# Fitting a nanobody to a tetratricopeptide repeat protein

A leucine on one of the target's helices sits at the centre of this site, next to an aspartate and a short loop. The target is a tetratricopeptide repeat-containing protein from Enterobacterales, possibly a single domain of it, and the binder is a 118-residue nanobody. All structures and binding effects here are inferred by computation, not observed in experiments.

Target sequence: MKKKIDTLREYAMNEDWHTAIKLAASFPRLGNEKIAITRAKEALVRPDFQIQLGRNPDLLLAEGIKALRNKYSF

Starting nanobody: QVQLQESGGGLVQPGGSLRLSCIASGRTSSTSFMGWFRQVPGKERTFVSGIRFSENILYYVNSVKGRFTISRDRAKNTVYLQMNSLKPEDTAVYYCAALDGRTVDTYWGQGTQVTVSS

Predicted structure:
Amino acid sequence: MKKKIDTLREYAMNEDWHTAIKLAASFPRLGNEKIAITRAKEALVRPDFQIQLGRNPDLLLAEGIKALRNKYSF
Amino acid sequence: QVQLQESGGGLVQPGGSLRLSCIASGRTSSTSFMGWFRQVPGKERTFVSGIRFSENILYYVNSVKGRFTISRDRAKNTVYLQMNSLKPEDTAVYYCAALDGRTVDTYWGQGTQVTVSS
């Protein structure tokens, strides 16, 4: 059976960052990258709520992508 | 990389207007977003308004809708924030931000002070 990390790597290789973020946000142990990945997922799902909190969805997504790259060496 | 230079801040009375400019220079061809954040002393920087370039989507925080207008001059790599009906609570340092959509790096300007006072 294919590991979830291998599936995540395939999404990252294909630059399908929206799917990669949503998958990674479901992982139980995200460590130092948890906040960035979780906020990026929420920016995809509820962008207007993030704006109400004084955050920008595009920058949140960018920070989540950087967190994925840093954590998994993509 | 990308360098951002803000201008247009100043001191203005309540109800007044200011126009902020942010000029981007350097490697700007991959820029996917530009916008404005503001910060008051002792608080975190918060989003004000911005433009997603690919779809030309304009964003505004609710507290500035109807008073602030964001616009872009693509030929000059410049984003403008027209601020009308200014209130004392708009007093802050305004920072320009740009996102490189390819590298996903965020760039910030040095900030320009806006003070709305009687």
């Amino acid at each position: 059976m294919k590991k979830k990390i291998d599936t995540l790597r395939e999404y990252a290789m294909n630059e399908d960052w929206h799917t990669a973020i949503k998958l990674a946000a479901s992982f139980p142990r995200l460590g130092n990258e948890k906040i960035a990945i979780t906020r990026a997922k929420e920016a995809l799902v509820r962008p207007d709520f993030q704006i109400q909190l004084g955050r920008n969805p595009d920058l949140l997504l960018a920070e989540g992508i950087k967190a994925l790259r840093n954590k998994y060496s993509f | 990389q990308v360098q951002l230079q803000e201008s247009g801040g100043g001191l203005v009375q309540p109800g007044g207007s200011l126009r902020l400019s942010c000029i981007a220079s350097g490697r700007t061809s991959s820029t996917s977003f530009m916008g404005w954040f503001r910060q008051v002393p002792g608080k975190e920087r918060t989003f004000v308004s911005g433009i997603r370039f690919s779809e030309n989507i304009l964003y505004y925080v609710n507290s500035v809708k109807g008073r602030f207008t964001i616009s872009r001059d693509r030929a000059k790599n410049t984003v403008y924030l027209q601020m009308n009906s200014l209130k004392p609570e708009d007093t802050a340092v305004y920072y320009c931000a740009a996102l490189d959509g390819r590298t996903v790096d965020t760039y910030w300007g040095q900030g320009t002070q806006v003070t709305v006072s009687s």

Residues are numbered sequentially along each chain, without an antibody numbering scheme. Every substitution is made in the binder and judged against the baseline, meaning the best design so far.

## The CDR2 edge

True or false: with p.Tyr59Met, the binder is predicted to bind less well than the starting design. False; it is predicted to bind better. The binder's Tyr59, in CDR2, rests against the target's Ile51, and methionine keeps that contact. A flexible, nonpolar chain may fit the branched isoleucine better than a rigid ring does, though the unchanged partner leaves this uncertain. Met59 is carried into the baseline.

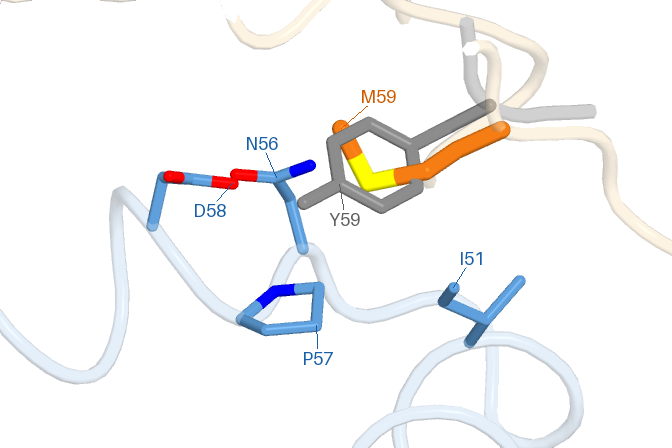
The p.Tyr59Met substitution near the target's Ile51 and Pro57, with the old side chain gray, the new one orange and target residues blue. Only one of the repeated predictions is pictured each time, with dashes for its possible hydrogen bonds; the text counts only contacts that most of the models share.

## Around the target's Asp58 and Leu59

Should we expect p.Leu99His to boost binding? No, expect a large decline. The binder's Leu99, in CDR3, lies against the target's Asp58, Leu59 and Ala62, while histidine reaches only Ala62. The binder's Arg52 also stops packing against the target's Asp58, and its Val104 loses the target's Lys66. The polar ring seems to fit poorly enough to unsettle its neighbours.

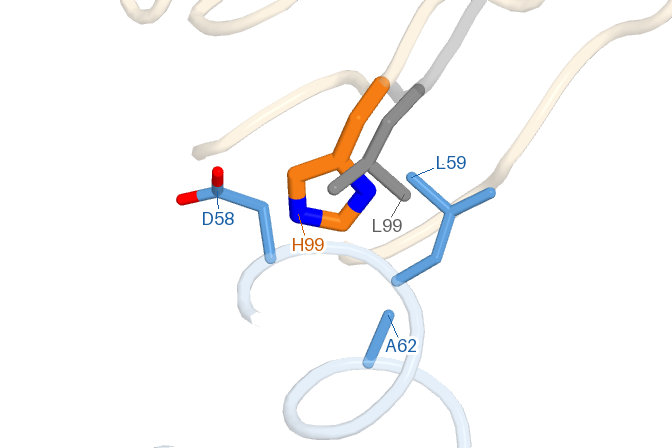
The p.Leu99His substitution beside the target's Asp58, Leu59 and Ala62.

True or false: p.Leu99Arg strengthens predicted binding. False; it becomes far weaker. Leucine's contacts give way to a complex that cannot be modelled reliably. A positive charge might look attractive near the target's Asp58, but arginine is probably too long and polar for the space beside the target's Leu59 and Ala62.

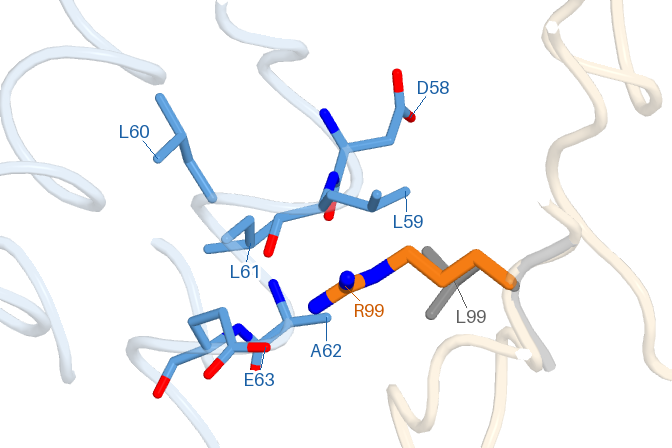
The p.Leu99Arg variant laid onto the baseline pose, near the target's Asp58, Leu59, Ala62 and Glu63.

Is p.Phe33Leu expected to enhance or reduce affinity? It is expected to reduce it. In the baseline, Phe33 of CDR1 touches the target's Asn56, Asp58 and Leu59. Leucine keeps the first two but misses Leu59, and the binder's Arg52 no longer packs against Asp58. The smaller side chain may fail to replace the ring's broad, flat surface.

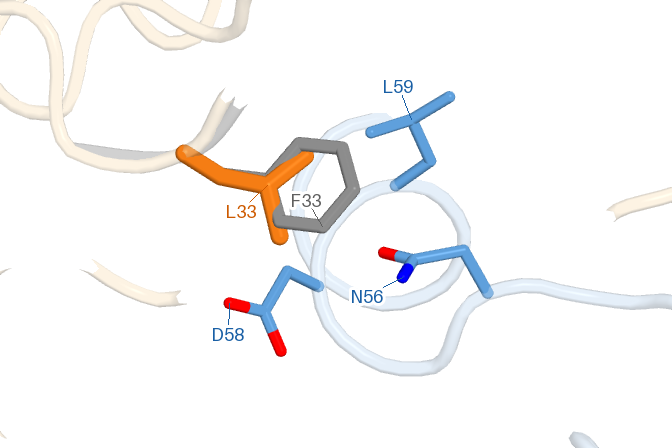
The p.Phe33Leu substitution beside the target's Asn56, Asp58 and Leu59.

Is the p.Arg52Thr design a weaker or stronger partner for the target? Far weaker, by prediction. The binder's Arg52, in CDR2, lies against the target's Asp58 and forms a salt bridge with it. Threonine is short and uncharged, so it cannot reproduce that pairing, which may be why no dependable binding arrangement emerges.

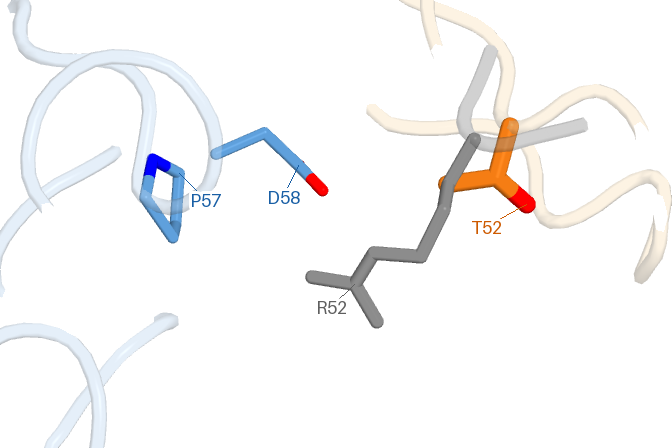
The p.Arg52Thr variant laid onto the baseline pose, near the target's Pro57 and Asp58.

If we make p.Leu99Tyr, do we lose predicted affinity? Yes, it falls sharply. Like histidine, tyrosine retains the target's Ala62 but gives up Asp58 and Leu59, and the binder's Arg52 again loses its packing against Asp58. A bulky ring apparently cannot settle where leucine does.

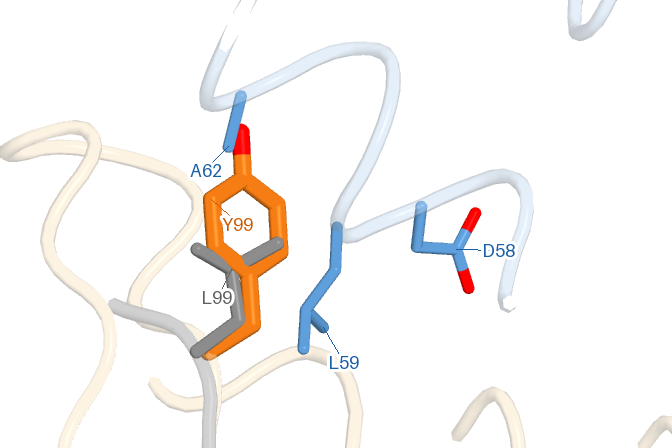
The p.Leu99Tyr substitution beside the target's Asp58, Leu59 and Ala62.

True or false: with p.Leu99Gly, the binder is predicted to bind less well than the baseline. False; it does about as well. Glycine makes no consistent target contact. The binder's Phe33 loses the target's Asn56 and its Val104 loses Lys66, while its Met59 gains the target's Pro57. Leucine's own contacts thus appear dispensable, which suggests that the other replacements suffer from what they force into this space. The baseline keeps Leu99.

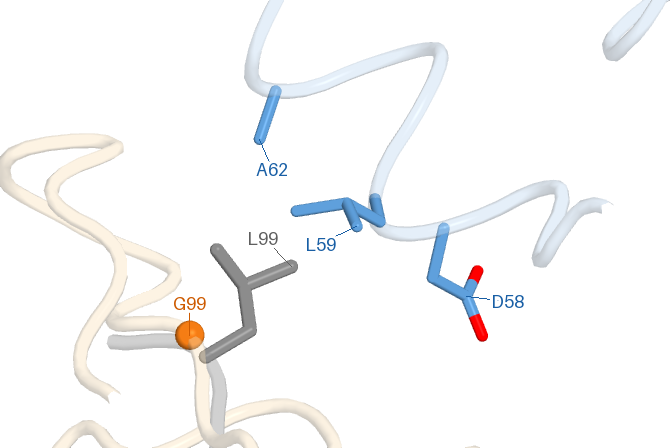
The p.Leu99Gly substitution beside the target's Asp58, Leu59 and Ala62.

Should we expect p.Phe33Pro to improve binding? No, expect a steep drop. With the ring that covers the target's Asn56, Asp58 and Leu59 gone, the binder cannot be placed with confidence. Proline offers much less surface and also restricts the backbone, and either effect could contribute.

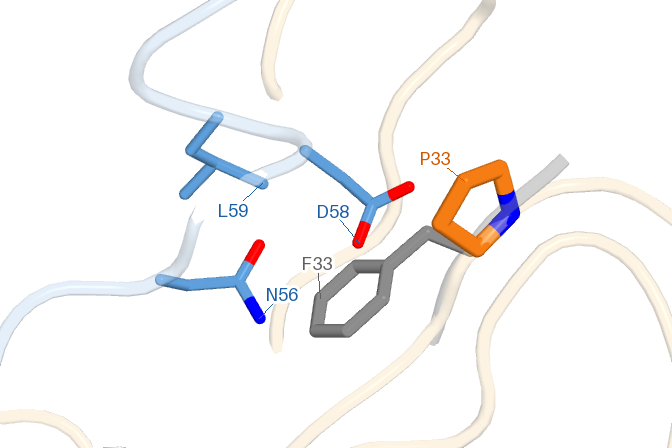
The p.Phe33Pro variant laid onto the baseline pose, near the target's Asn56, Asp58 and Leu59.

## CDR3 along the target helix

True or false: p.Val104Leu strengthens predicted binding. True, it improves. The binder's Val104, in CDR3, nestles against the target's Ala62, Ile65 and Lys66. Leucine keeps all of these, and a backbone hydrogen bond to Lys66 appears. Since a leucine side chain cannot form hydrogen bonds, its extra reach may instead seat the loop more favorably against the helix. Leu104 joins Met59 in the baseline.

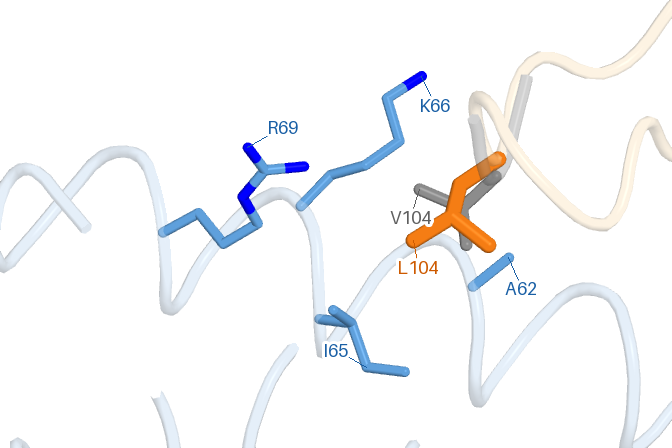
The p.Val104Leu substitution near the target's Ala62, Ile65, Lys66 and Arg69.

Is p.Asp105Thr expected to enhance or reduce affinity? Neither, to any clear degree. The binder's Asp105, also in CDR3, forms a salt bridge with the target's Lys66, whereas threonine only grazes that lysine. The charge pair seems to add little, perhaps because water competes for both partners. Asp105 stays.

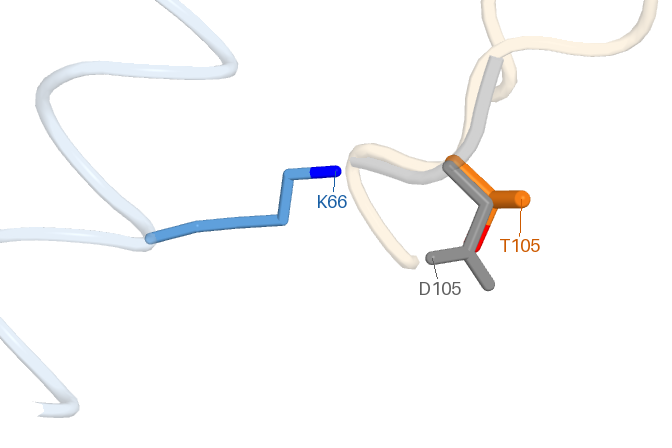
The p.Asp105Thr substitution beside the target's Lys66.

Is the p.Leu99Lys design a weaker or stronger partner for the target? Much weaker, the prediction says. As with arginine, leucine's packing on the target's Asp58, Leu59 and Ala62 is replaced by no trustworthy arrangement. A long, charged chain is probably hard to accommodate here, even with an aspartate nearby.

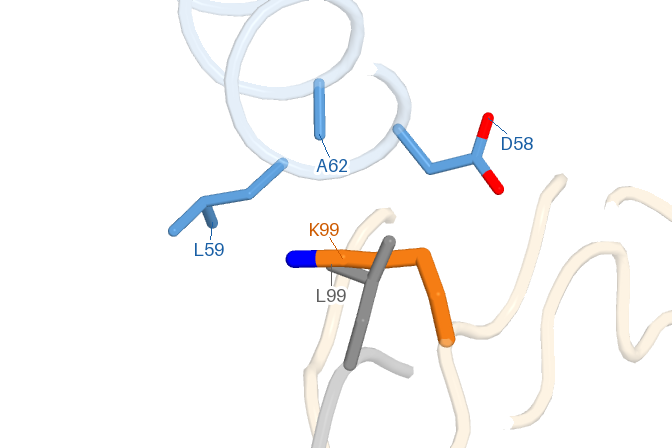
The p.Leu99Lys substitution near the target's Asp58, Leu59 and Ala62.

## Aromatic and charged contacts across the site

If we make p.Phe33Leu now that Leu104 is present, do we lose predicted affinity? Yes, and by a large margin. In this baseline, the binder's Phe33 touches the target's Asn56 and Asp58, and leucine holds only Asp58. The binder's Arg52 loses its packing against Asp58, and its framework Trp108 loses the target's Leu59. The ring may therefore help hold the surrounding contacts in place.

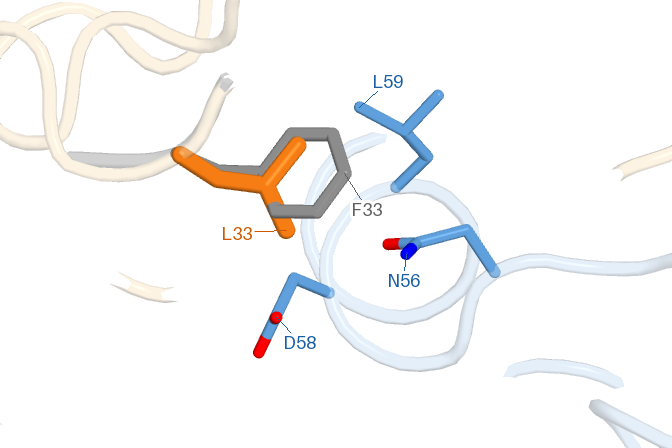
The p.Phe33Leu substitution near the target's Asn56, Asp58 and Leu59.

True or false: with p.Asp105Glu, the binder is predicted to bind less well than the baseline. False; it binds about equally well in the prediction. Glutamate preserves the negative charge and the salt bridge to the target's Lys66. The flexible lysine can presumably adjust to a longer partner, and with no gain the baseline keeps aspartate.

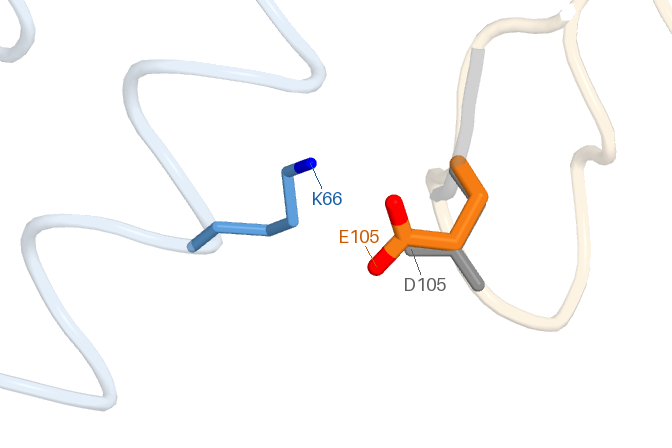
The p.Asp105Glu substitution beside the target's Lys66.

Should we expect p.Asp105Ser to boost binding? No, expect little change. Serine gives up the salt bridge and just brushes the target's Lys66. Taken with threonine and glutamate, this suggests that the position depends little on charge. Asp105 again remains.

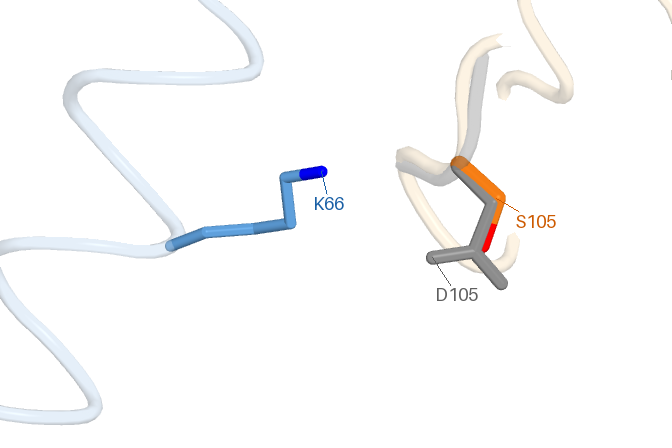
The p.Asp105Ser substitution beside the target's Lys66.

True or false: p.Leu99Phe strengthens predicted binding. False; it gets far weaker. Phenylalanine keeps the target's Leu59 and Ala62 but loses Asp58. The binder's Phe33 also loses Asp58, while its Thr46 picks up the target's Gly54, hinting at a shift in how the binder sits. Because phenylalanine is nonpolar, polarity alone cannot explain the losses at this position, and bulk or shape is the likelier common cause.

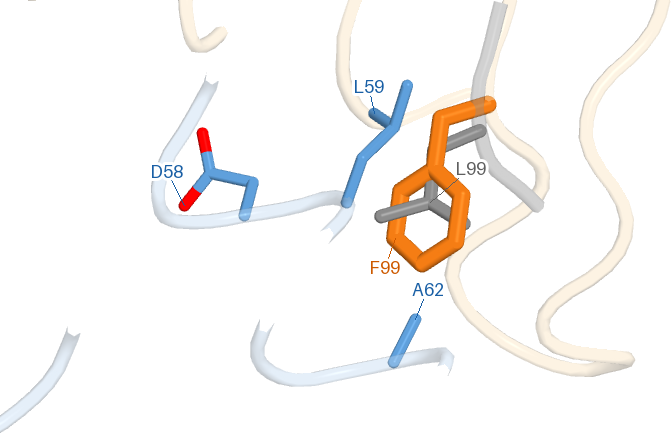
The p.Leu99Phe substitution beside the target's Asp58, Leu59 and Ala62.

Is p.Arg52His expected to enhance or reduce affinity? It is expected to reduce it greatly. No reliable complex is modelled once arginine's packing and salt bridge with the target's Asp58 are removed. Histidine is shorter and mostly uncharged at neutral pH, so it probably cannot stand in.

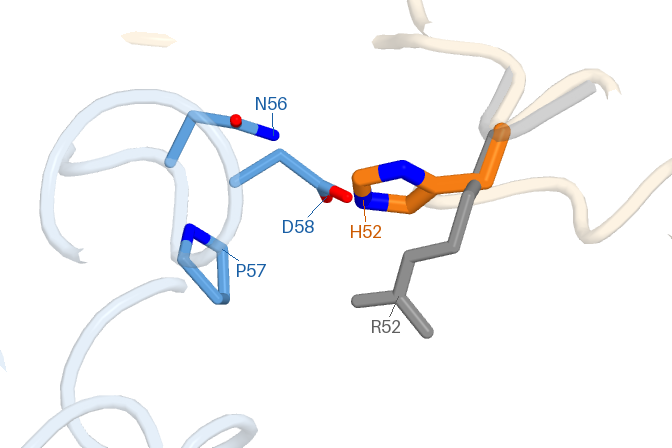
The p.Arg52His variant laid onto the baseline pose, near the target's Asn56, Pro57 and Asp58.

Is the p.Arg52Phe design a weaker or stronger partner for the target? It is computed to be far weaker, and its position on the target is again uncertain. Phenylalanine supplies bulk but no charge or hydrogen-bond donor for the target's Asp58. Small, polar and aromatic replacements all fare badly, which points to arginine's combination of reach and charge.

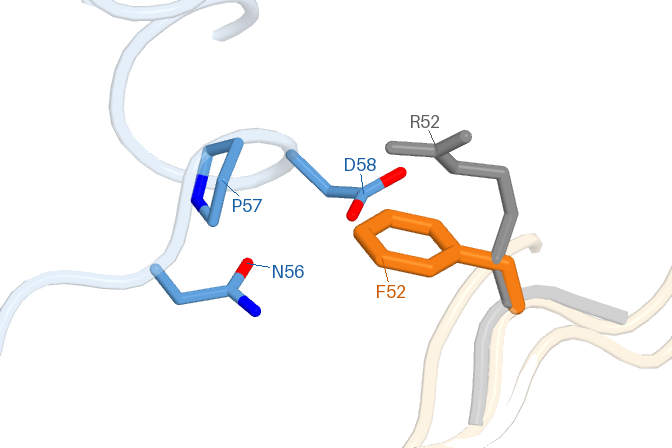
The p.Arg52Phe variant laid onto the baseline pose, near the target's Asn56, Pro57 and Asp58.

## What this target wants from a binder

The best design overall carries p.Tyr59Met + p.Val104Leu. It is predicted to bind far better than the starting nanobody, with a confidently modelled interface.

Final nanobody: QVQLQESGGGLVQPGGSLRLSCIASGRTSSTSFMGWFRQVPGKERTFVSGIRFSENILMYVNSVKGRFTISRDRAKNTVYLQMNSLKPEDTAVYYCAALDGRTLDTYWGQGTQVTVSS

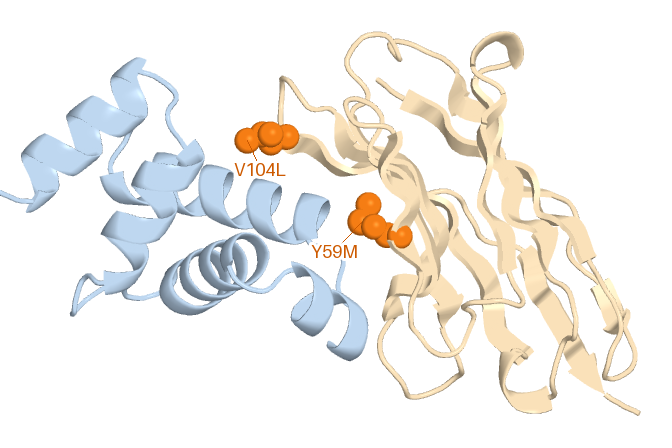
The whole final complex, with the target pale blue, the binder pale orange and the side chains that differ from the start shown as orange spheres.

At the centre, the predictions favor arginine at binder position 52, paired with the target's Asp58, and phenylalanine at position 33, covering the target's Asn56 and Asp58. On the flanks they favor nonpolar chains: methionine at position 59 against the target's Ile51, and leucine at position 104 against its Ala62, Ile65 and Lys66.

The binder's Phe37, Thr106 and Trp108 surround the target's Leu59, while its Phe47 lies along the target's Gly54 to Asn56 loop and makes a backbone hydrogen bond with Gly54. These positions are never varied, so their preferences remain unknown.

Binder position 105 is permissive, with aspartate, glutamate, threonine and serine all faring alike. Position 99 accepts leucine or even glycine. The predictions argue against rings or long, positively charged chains at 99, against shrinking Phe33, and against leaving the target's Asp58 without its arginine.